This site posed a problem of mixed charge. The target, a helix-turn-helix domain-containing protein from the Bacillus cereus group, presented a helix rich in lysine and arginine alongside a strongly acidic tail, with little exposed hydrocarbon. Any charge on the antibody Fv could therefore find a partner or a repelling neighbor.

Target: MSKPVIKLRKVRIEKGFSQNELAKQAEVSQSHISEIESGIKNVGVEVLIKLATVLGVQITDLIGEEEEEEKDDLAE

Starting Fv: VH: QVQLQESGPGLVAPSQSLSITCTVSGFSLTNKSINWVRQPPGKGLEWLGMISKDGFEGYNSALKSRLSISKDNSKSQVFLKMNSLHTDDTARYYCARFGFYGIGYWGQGTTLTVSS VL: DIVLTQSPASLSASVGETVTITCRASGNIDDALAWYQQKQGKSPQLLVYYASNLADGVPSRFSGSGSGTQYSLKINSLQPDDFGSYYCQHDLDLPFTFGGGTKLEIK

The predicted pose of the binder on its target:
Amino acid sequence: MSKPVIKLRKVRIEKGFSQNELAKQAEVSQSHISEIESGIKNVGVEVLIKLATVLGVQITDLIGEEEEEEKDDLAE
Amino acid sequence: QVQLQESGPGLVAPSQSLSITCTVSGFSLTNKSINWVRQPPGKGLEWLGMISKDGFEGYNSALKSRLSISKDNSKSQVFLKMNSLHTDDTARYYCARFGFYGIGYWGQGTTLTVSS
Amino acid sequence: DIVLTQSPASLSASVGETVTITCRASGNIDDALAWYQQKQGKSPQLLVYYASNLADGVPSRFSGSGSGTQYSLKINSLQPDDFGSYYCQHDLDLPFTFGGGTKLEIK
């Protein structure tokens, strides 16, 4: 079962970035952002650091399971 | 237990401003983003904008010069303001919670009529 | 901005029929598409998220499919309660535009 990439997409949108803006600032291709958000590719640690730095978050904010997000929604 | 409820003026004259309040309960505005959506009578849904849990604001491109969204986390309230009203702004206005599942919780909406 | 084009704009069908509604995006939206149902006089309700996942409580006769720029909502064995309006919406990037809607009416 592929990981959903909702965490990156959700965090990116909450921080006010389009895919293109994030790609440009993190020096990652926009197609690579698209693939990560779609769950097509695993993400290397170097890329995670770049993304987290630009977004102003911790790497742990970008990595997670769909179960954790659903659990938070249900608890509320 | 999650609830959103809109309240607004009902009737407003053209060229004036609208202010609608969304009061939420059952969750914290520090944890969830809120969207605004409107629907003119007999027509489709139109996304107006959002305010994220972190306070980022995004707006409908065609309307952004007339819109502002703000919130007060401590009062559990989100505010939609629209300036320079036209009769075409007559619609039902919804606030809704954006989350992992998309927009899963909607208020009942409040009707705005813009008429002389 | 990503524009979503729904078709058909209106559709008449009988109870028991199967219908398909389509949503075409002006650019790749990477399955970031939701479907909403709105019964007359009610608020919209989420049916499908991420193109193909049913929201809680949605009957299995509903199914979403598609990828890239082409997406569909299929309703098997229509029930009286299924008549109303259907909207797609993307959440890839702001703005989160809706499709124009499809009104599903009883024949």

All structures and binding outcomes here came from computation, and none was measured. Numbering is sequential along each chain; antibody residues are marked VH or VL, and unmarked partners belong to the target. Each trial was compared with the template, meaning the best design up to that point.

## Trial 1: VH Asn31Leu

VH Asn31Leu, in CDR-H1, was a probable wash for predicted binding. Asparagine had only grazed Glu76, and leucine found no lasting partner. VH Phe100 also lost its packing on Glu69, at no evident cost.

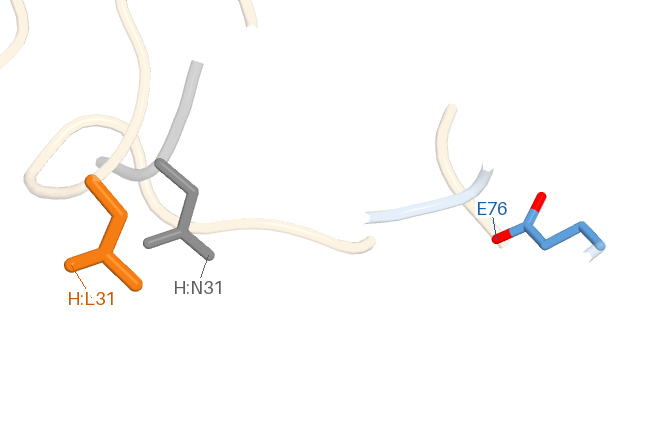
VH Asn31Leu near Glu76, with the old side chain gray, the new one orange and target residues blue. Only one of the repeated predictions is pictured each time, with dashes for its possible hydrogen bonds; some don't hold up in repeat predictions, and the text doesn't count them.

## Trial 2: VL Asp30Tyr

When VL Asp30Tyr was modeled in CDR-L1, the complex was about as stable as before. A hydrogen bond to Ser34 became packing against the same residue, apparently an even trade.

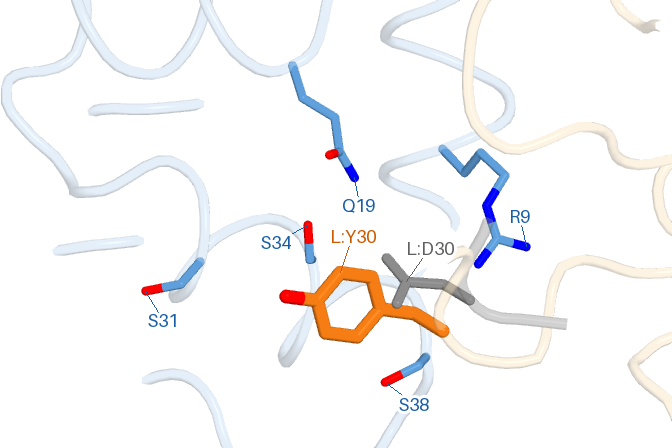
VL Asp30Tyr with Arg9, Gln19, Ser34 and Ser38.

## Trial 3: VH Phe100Tyr

With VH Phe100Tyr in CDR-H3, predicted binding held steady. Phenylalanine had rested on Glu69, while tyrosine also reached Ile6, Lys7 and Glu66. Touching more of the target was not enough.

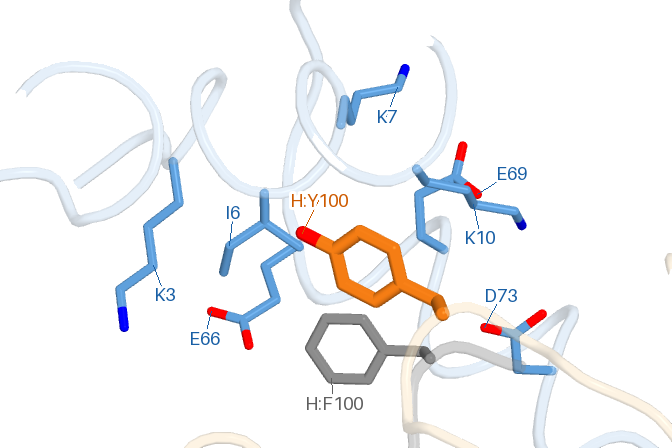
VH Phe100Tyr with Ile6, Lys7, Glu66 and Glu69.

## Trial 4: VL Tyr50Leu

Introduced into the template's CDR-L2, VL Tyr50Leu produced no net change in computed binding. The ring had brushed Arg9, whereas leucine lay against Ile6, a reasonable hydrophobic pairing that brought no advantage.

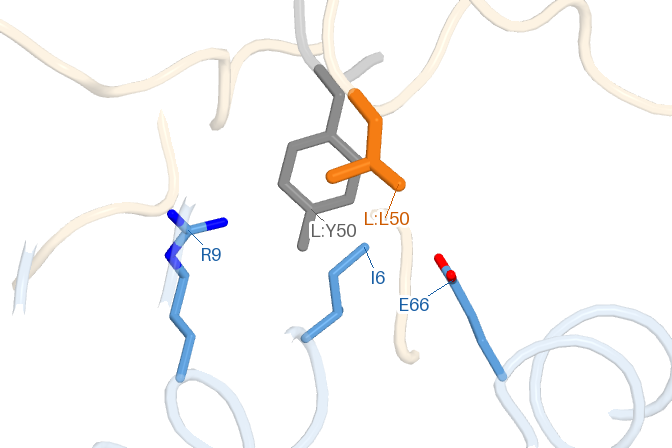
VL Tyr50Leu with Ile6, Arg9 and Glu66.

## Trial 5: VH Ser52Arg

VH Ser52Arg, in CDR-H2, was predicted to be a severe impairment. Serine had sat against Glu14 and hydrogen-bonded to its backbone. With arginine, the Fv could not be placed reliably. A nearby glutamate might look inviting, but a spot this close to the backbone probably had no room for a long side chain.

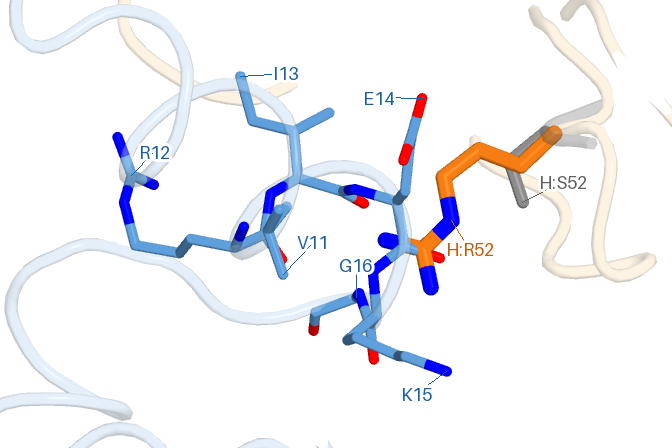
VH Ser52Arg laid onto the template's pose, with Ile13, Glu14 and Lys15.

## Trial 6: VL Leu92Asp

When VL Leu92Asp was modeled in CDR-L3, the complex was destabilized. Leucine had packed on Gln19 while its backbone hydrogen-bonded to Arg12. The variant had no trustworthy pose, so the cause was uncertain; lost packing and a third acid between VL Asp91 and VL Asp93 were both plausible.

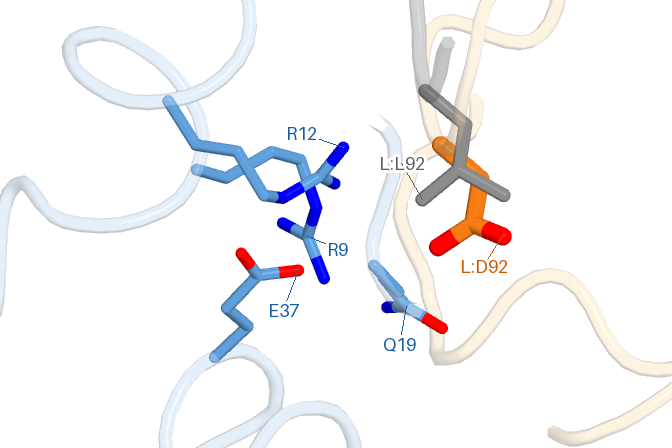
VL Leu92Asp with Arg9, Arg12, Gln19 and Glu37.

## Trial 7: VL Asp93Ile

With VL Asp93Ile, also in CDR-L3, predicted binding suffered badly. Aspartate had formed a salt bridge with Arg12, packed on Ser18 and hydrogen-bonded to the Gln19 backbone. Isoleucine could supply neither polar interaction, which likely explained why no dependable pose emerged.

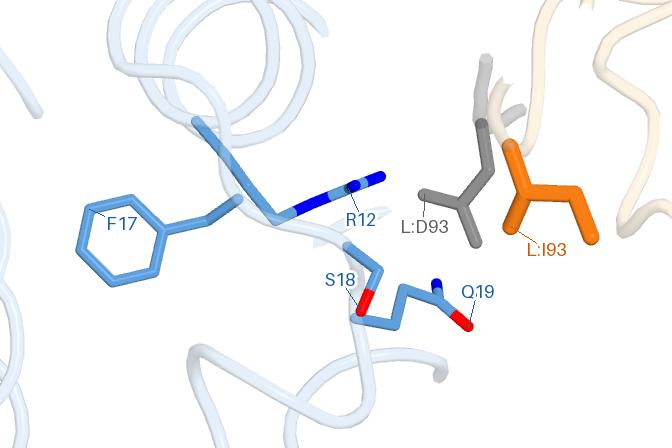
VL Asp93Ile laid onto the template's pose, with Arg12, Ser18 and Gln19.

## Trial 8: VL Leu94Phe

Placed in the template's CDR-L3, VL Leu94Phe left computed binding essentially unchanged. A glancing contact with Ile13 became proper packing. Elsewhere, VL Asp30 gained a backbone hydrogen bond to Arg9, and VH Phe100 left Glu69. Either hydrophobic side chain seemed adequate.

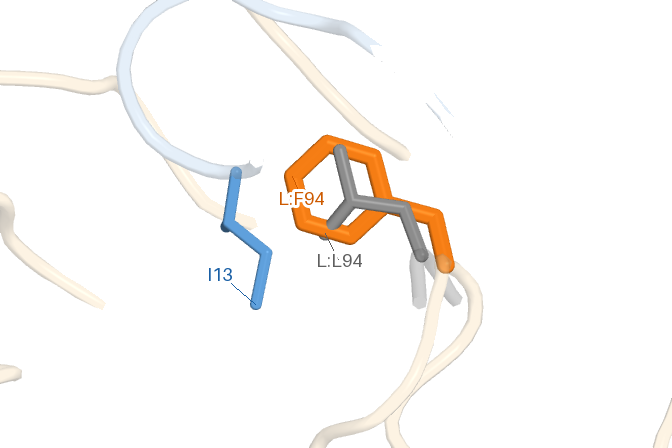
VL Leu94Phe beside Ile13.

## Trial 9: VH Phe100Asp

VH Phe100Asp was a probable improvement in modeled binding and became the template. In place of a ring on Glu69, a carboxylate formed salt bridges with Lys7 and Lys10, plausibly a better match for that basic helix face. The pose also shifted, breaking the VH Lys32 bridge to Asp73 and the packing of VH Lys53 on Glu14 and VL Leu92 on Gln19.

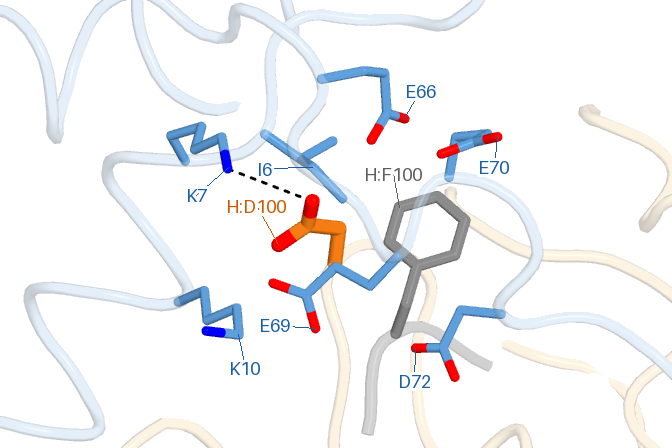
VH Phe100Asp with Lys7, Lys10 and Glu69.

## Trial 10: VH Phe98Tyr and VH Tyr101Arg

When VH Phe98Tyr and VH Tyr101Arg were modeled together in CDR-H3, the complex was stabilized, and both were carried forward. At VH 98, packing on Lys10 loosened to light contact with Lys10, Ile13 and Glu14. At VH 101, a ring that by then lay on Lys3 and Ile6 gave way to a salt bridge with Glu66. VL Asp30 gained a hydrogen bond to Gln19, while VH Lys32 approached the like-charged Lys10. The new bridge was an appealing explanation, but neither mutation was tested alone.

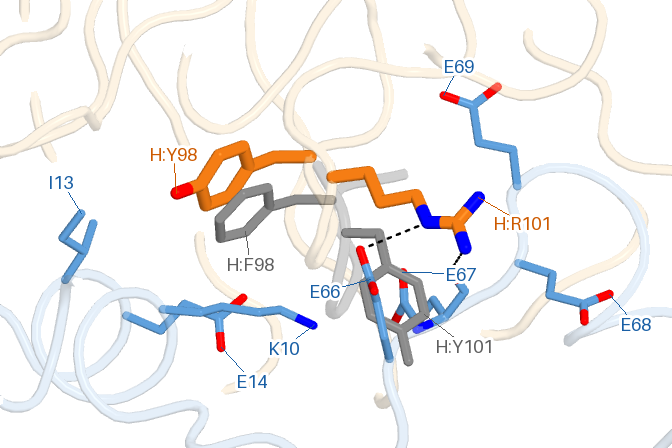
VH Phe98Tyr and VH Tyr101Arg with Lys10, Ile13, Glu14 and Glu66.

## Trial 11: VH Lys32Tyr

As for VH Lys32Tyr in CDR-H1, predicted binding was about the same. Lysine had bridged to Glu67 while sitting near Lys10; tyrosine merely skimmed Glu67 and Asp72. Removing an attraction and a repulsion together may have canceled out.

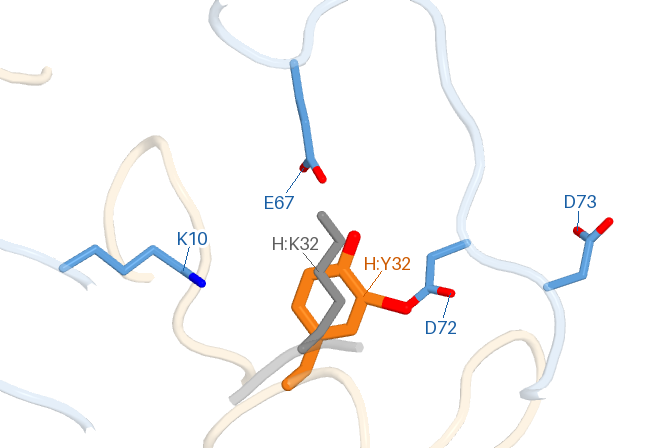
VH Lys32Tyr with Lys10, Glu67 and Asp72.

## Trial 12: VH Phe56Tyr

Introduced into CDR-H2, VH Phe56Tyr produced no net change in computed binding. Both rings lay on Gly16, where the lack of a side chain lets a flat group approach. Elsewhere, Glu69 gained a salt bridge with VH Arg97 and a backbone hydrogen bond with VH Asp100, while VL Asp56 came near the like-charged Glu70.

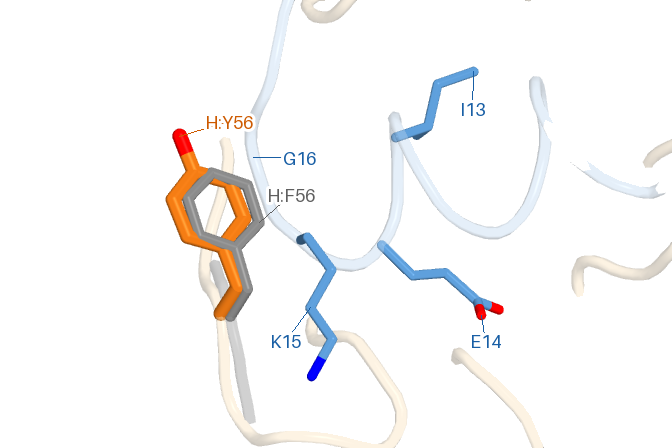
VH Phe56Tyr with Glu14, Lys15 and Gly16.

## Trial 13: VH Asp100Tyr

VH Asp100Tyr was predicted to be a wash, so aspartate stayed. The bridges to Lys7 and Lys10 vanished, but so did the repulsions between VH Asp100 and Glu67 and between VH Lys32 and Lys10. Tyrosine packed on Val5, Lys10 and Glu69, and the backbone hydrogen bond moved from Glu67 to Glu69. The bridges that had accompanied the earlier gain were apparently replaceable in this template.

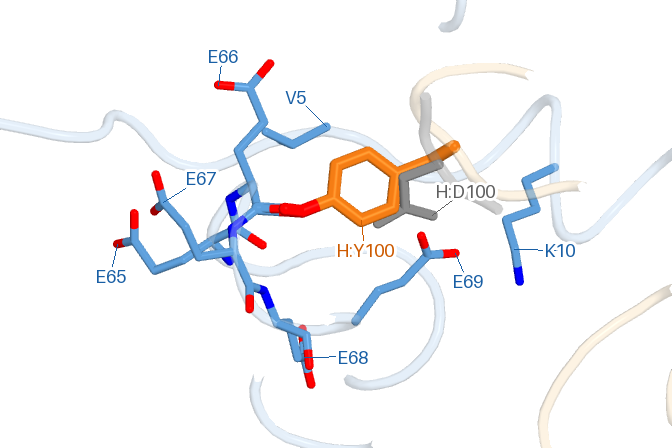
VH Asp100Tyr with Val5, Lys10, Glu67 and Glu69.

## Trial 14: VL Asp30Asn

When VL Asp30Asn was modeled, the complex was largely unaffected. The amide kept the hydrogen bond to Ser34 but not the one to Gln19, and VH Tyr105 picked up one to Glu69. As with tyrosine earlier, the charge here seemed dispensable.

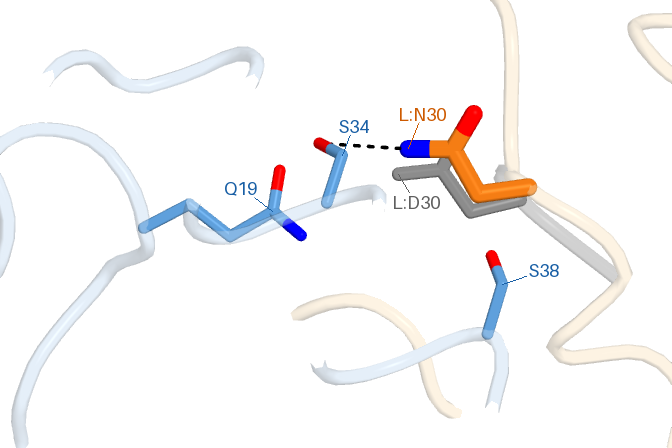
VL Asp30Asn with Gln19, Ser34 and Ser38.

## Trial 15: VL Leu92Lys

With VL Leu92Lys, predicted binding improved, giving a new template. The backbone bond to Arg12 persisted, and lysine restored the packing on Gln19 that leucine had lost, although VL Asp30 drew near the like-charged Glu37. No salt bridge to the target appeared. Lysine's flexible reach may have helped, as may a positive charge in an acidic loop, consistent with the loss seen for aspartate.

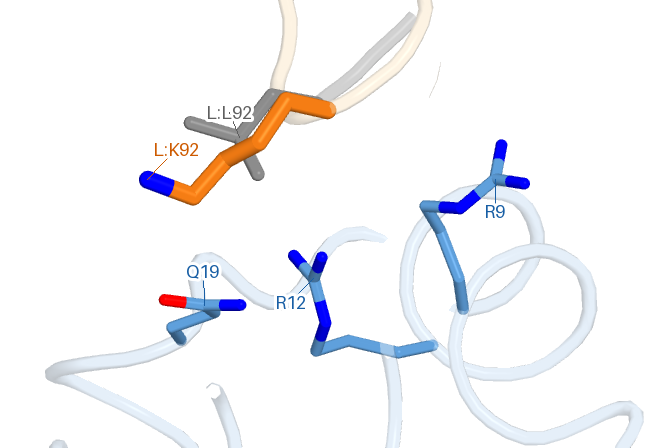
VL Leu92Lys with Arg9, Arg12 and Gln19.

## Trial 16: VL Lys92Tyr

Introduced into the template, VL Lys92Tyr produced a large loss in computed binding. Yet tyrosine kept the Arg12 bond and Gln19 packing, added a hydrogen bond to Gln19, and left VL Asp30 clear of Glu37. VH Lys53 did approach the like-charged Lys10, but the contacts did not explain so steep a drop.

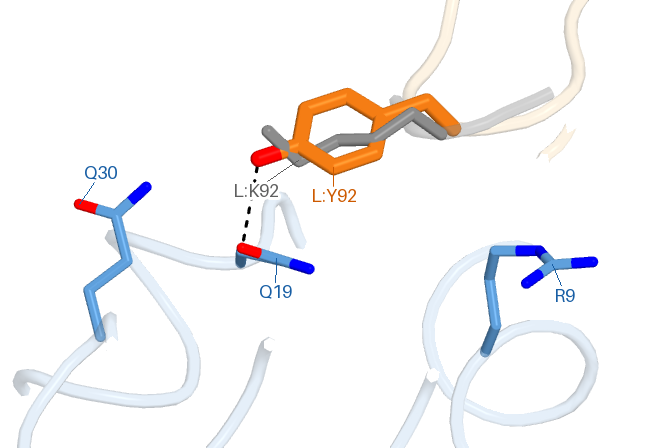
VL Lys92Tyr with Arg9, Gln19 and Gln30.

## Trial 17: VH Tyr98Gln

VH Tyr98Gln was predicted to be a major impairment. Tyrosine had only lightly touched Arg9, Lys10, Ile13 and Glu14, and glutamine held none of them. The pose shifted: hydrogen bonds from VH Ser33 to Glu14 and VL Asp30 to Gln19 broke, and VH Asp54 neared the like-charged Glu14. Renewed VH Lys53 packing on Glu14 and relief of the Glu37 repulsion did not compensate. The ring, whether phenylalanine or tyrosine, probably helped seat the helix.

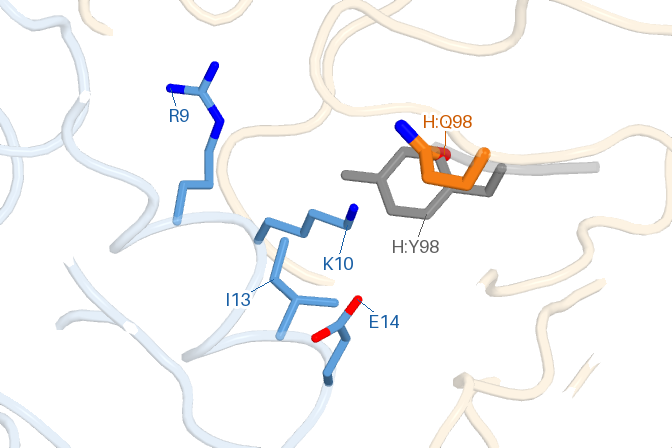
VH Tyr98Gln with Arg9, Lys10, Ile13 and Glu14.

## Trial 18: VL Asp31Asn

When VL Asp31Asn was modeled in CDR-L1, the complex was stabilized, and the mutation was kept. Aspartate had barely reached Ser38, whereas asparagine hydrogen-bonded to its backbone. An amide can donate to a carbonyl where a carboxylate cannot, which offered a likely reason. The pose also moved, and Glu67 lost its VH Lys32 bridge and VH Asp100 packing.

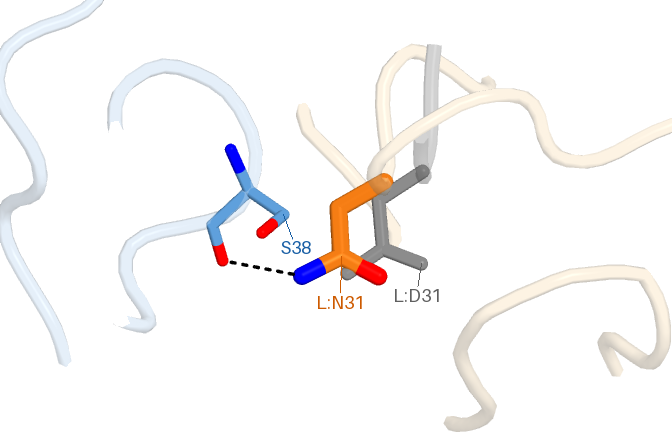
VL Asp31Asn beside Ser38.

## The resulting design

The best design overall carried VH Phe98Tyr, Phe100Asp and Tyr101Arg with VL Asp31Asn and Leu92Lys. It was predicted to bind far better than the starting Fv, with a confidently modeled interface.

Final Fv: VH: QVQLQESGPGLVAPSQSLSITCTVSGFSLTNKSINWVRQPPGKGLEWLGMISKDGFEGYNSALKSRLSISKDNSKSQVFLKMNSLHTDDTARYYCARYGDRGIGYWGQGTTLTVSS VL: DIVLTQSPASLSASVGETVTITCRASGNIDNALAWYQQKQGKSPQLLVYYASNLADGVPSRFSGSGSGTQYSLKINSLQPDDFGSYYCQHDKDLPFTFGGGTKLEIK

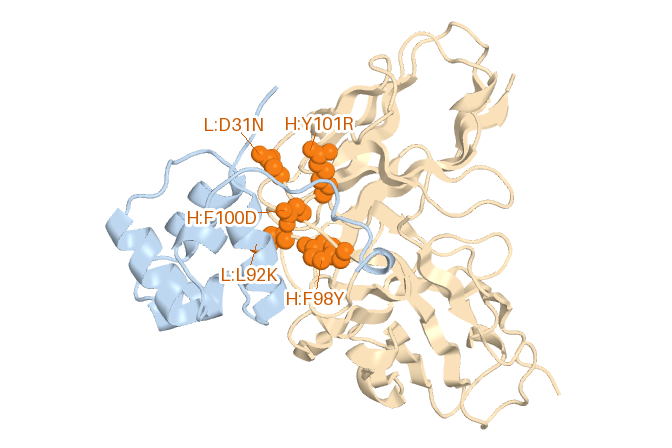
The final complex, with the target pale blue, the Fv pale orange and side chains that differ from the start as orange spheres.

The predictions favored a binder anchored on the stretch from Arg9 to Gln19. That meant a carboxylate at VL 93 for Arg12 and the Gln19 backbone, a small hydrogen-bonding residue at VH 52 against Glu14, and an aromatic at VH 98. In the final model, VH Met50, VL Leu94 and VL Phe96 covered Ile13, VH Phe56 lay on Gly16, and VL Asp91 and VH Asp54 paired with Arg9 and Lys15, though most of these went untested.

Around that core, the predictions favored lysine at VL 92 against Gln19 and a neutral hydrogen-bond donor at VL 31 for the Ser38 backbone. Aspartate at VH 100 suited Lys7 and Lys10, although tyrosine later did as well. Arginine at VH 101 matched Glu66, with the credit shared with its companion mutation.

The changes they disfavored were a long side chain at VH 52, a hydrophobe at VL 93, aspartate or tyrosine at VL 92, and loss of the ring at VH 98. Extra packing alone rarely paid, and most contacts with the acidic tail came and went too readily to design around.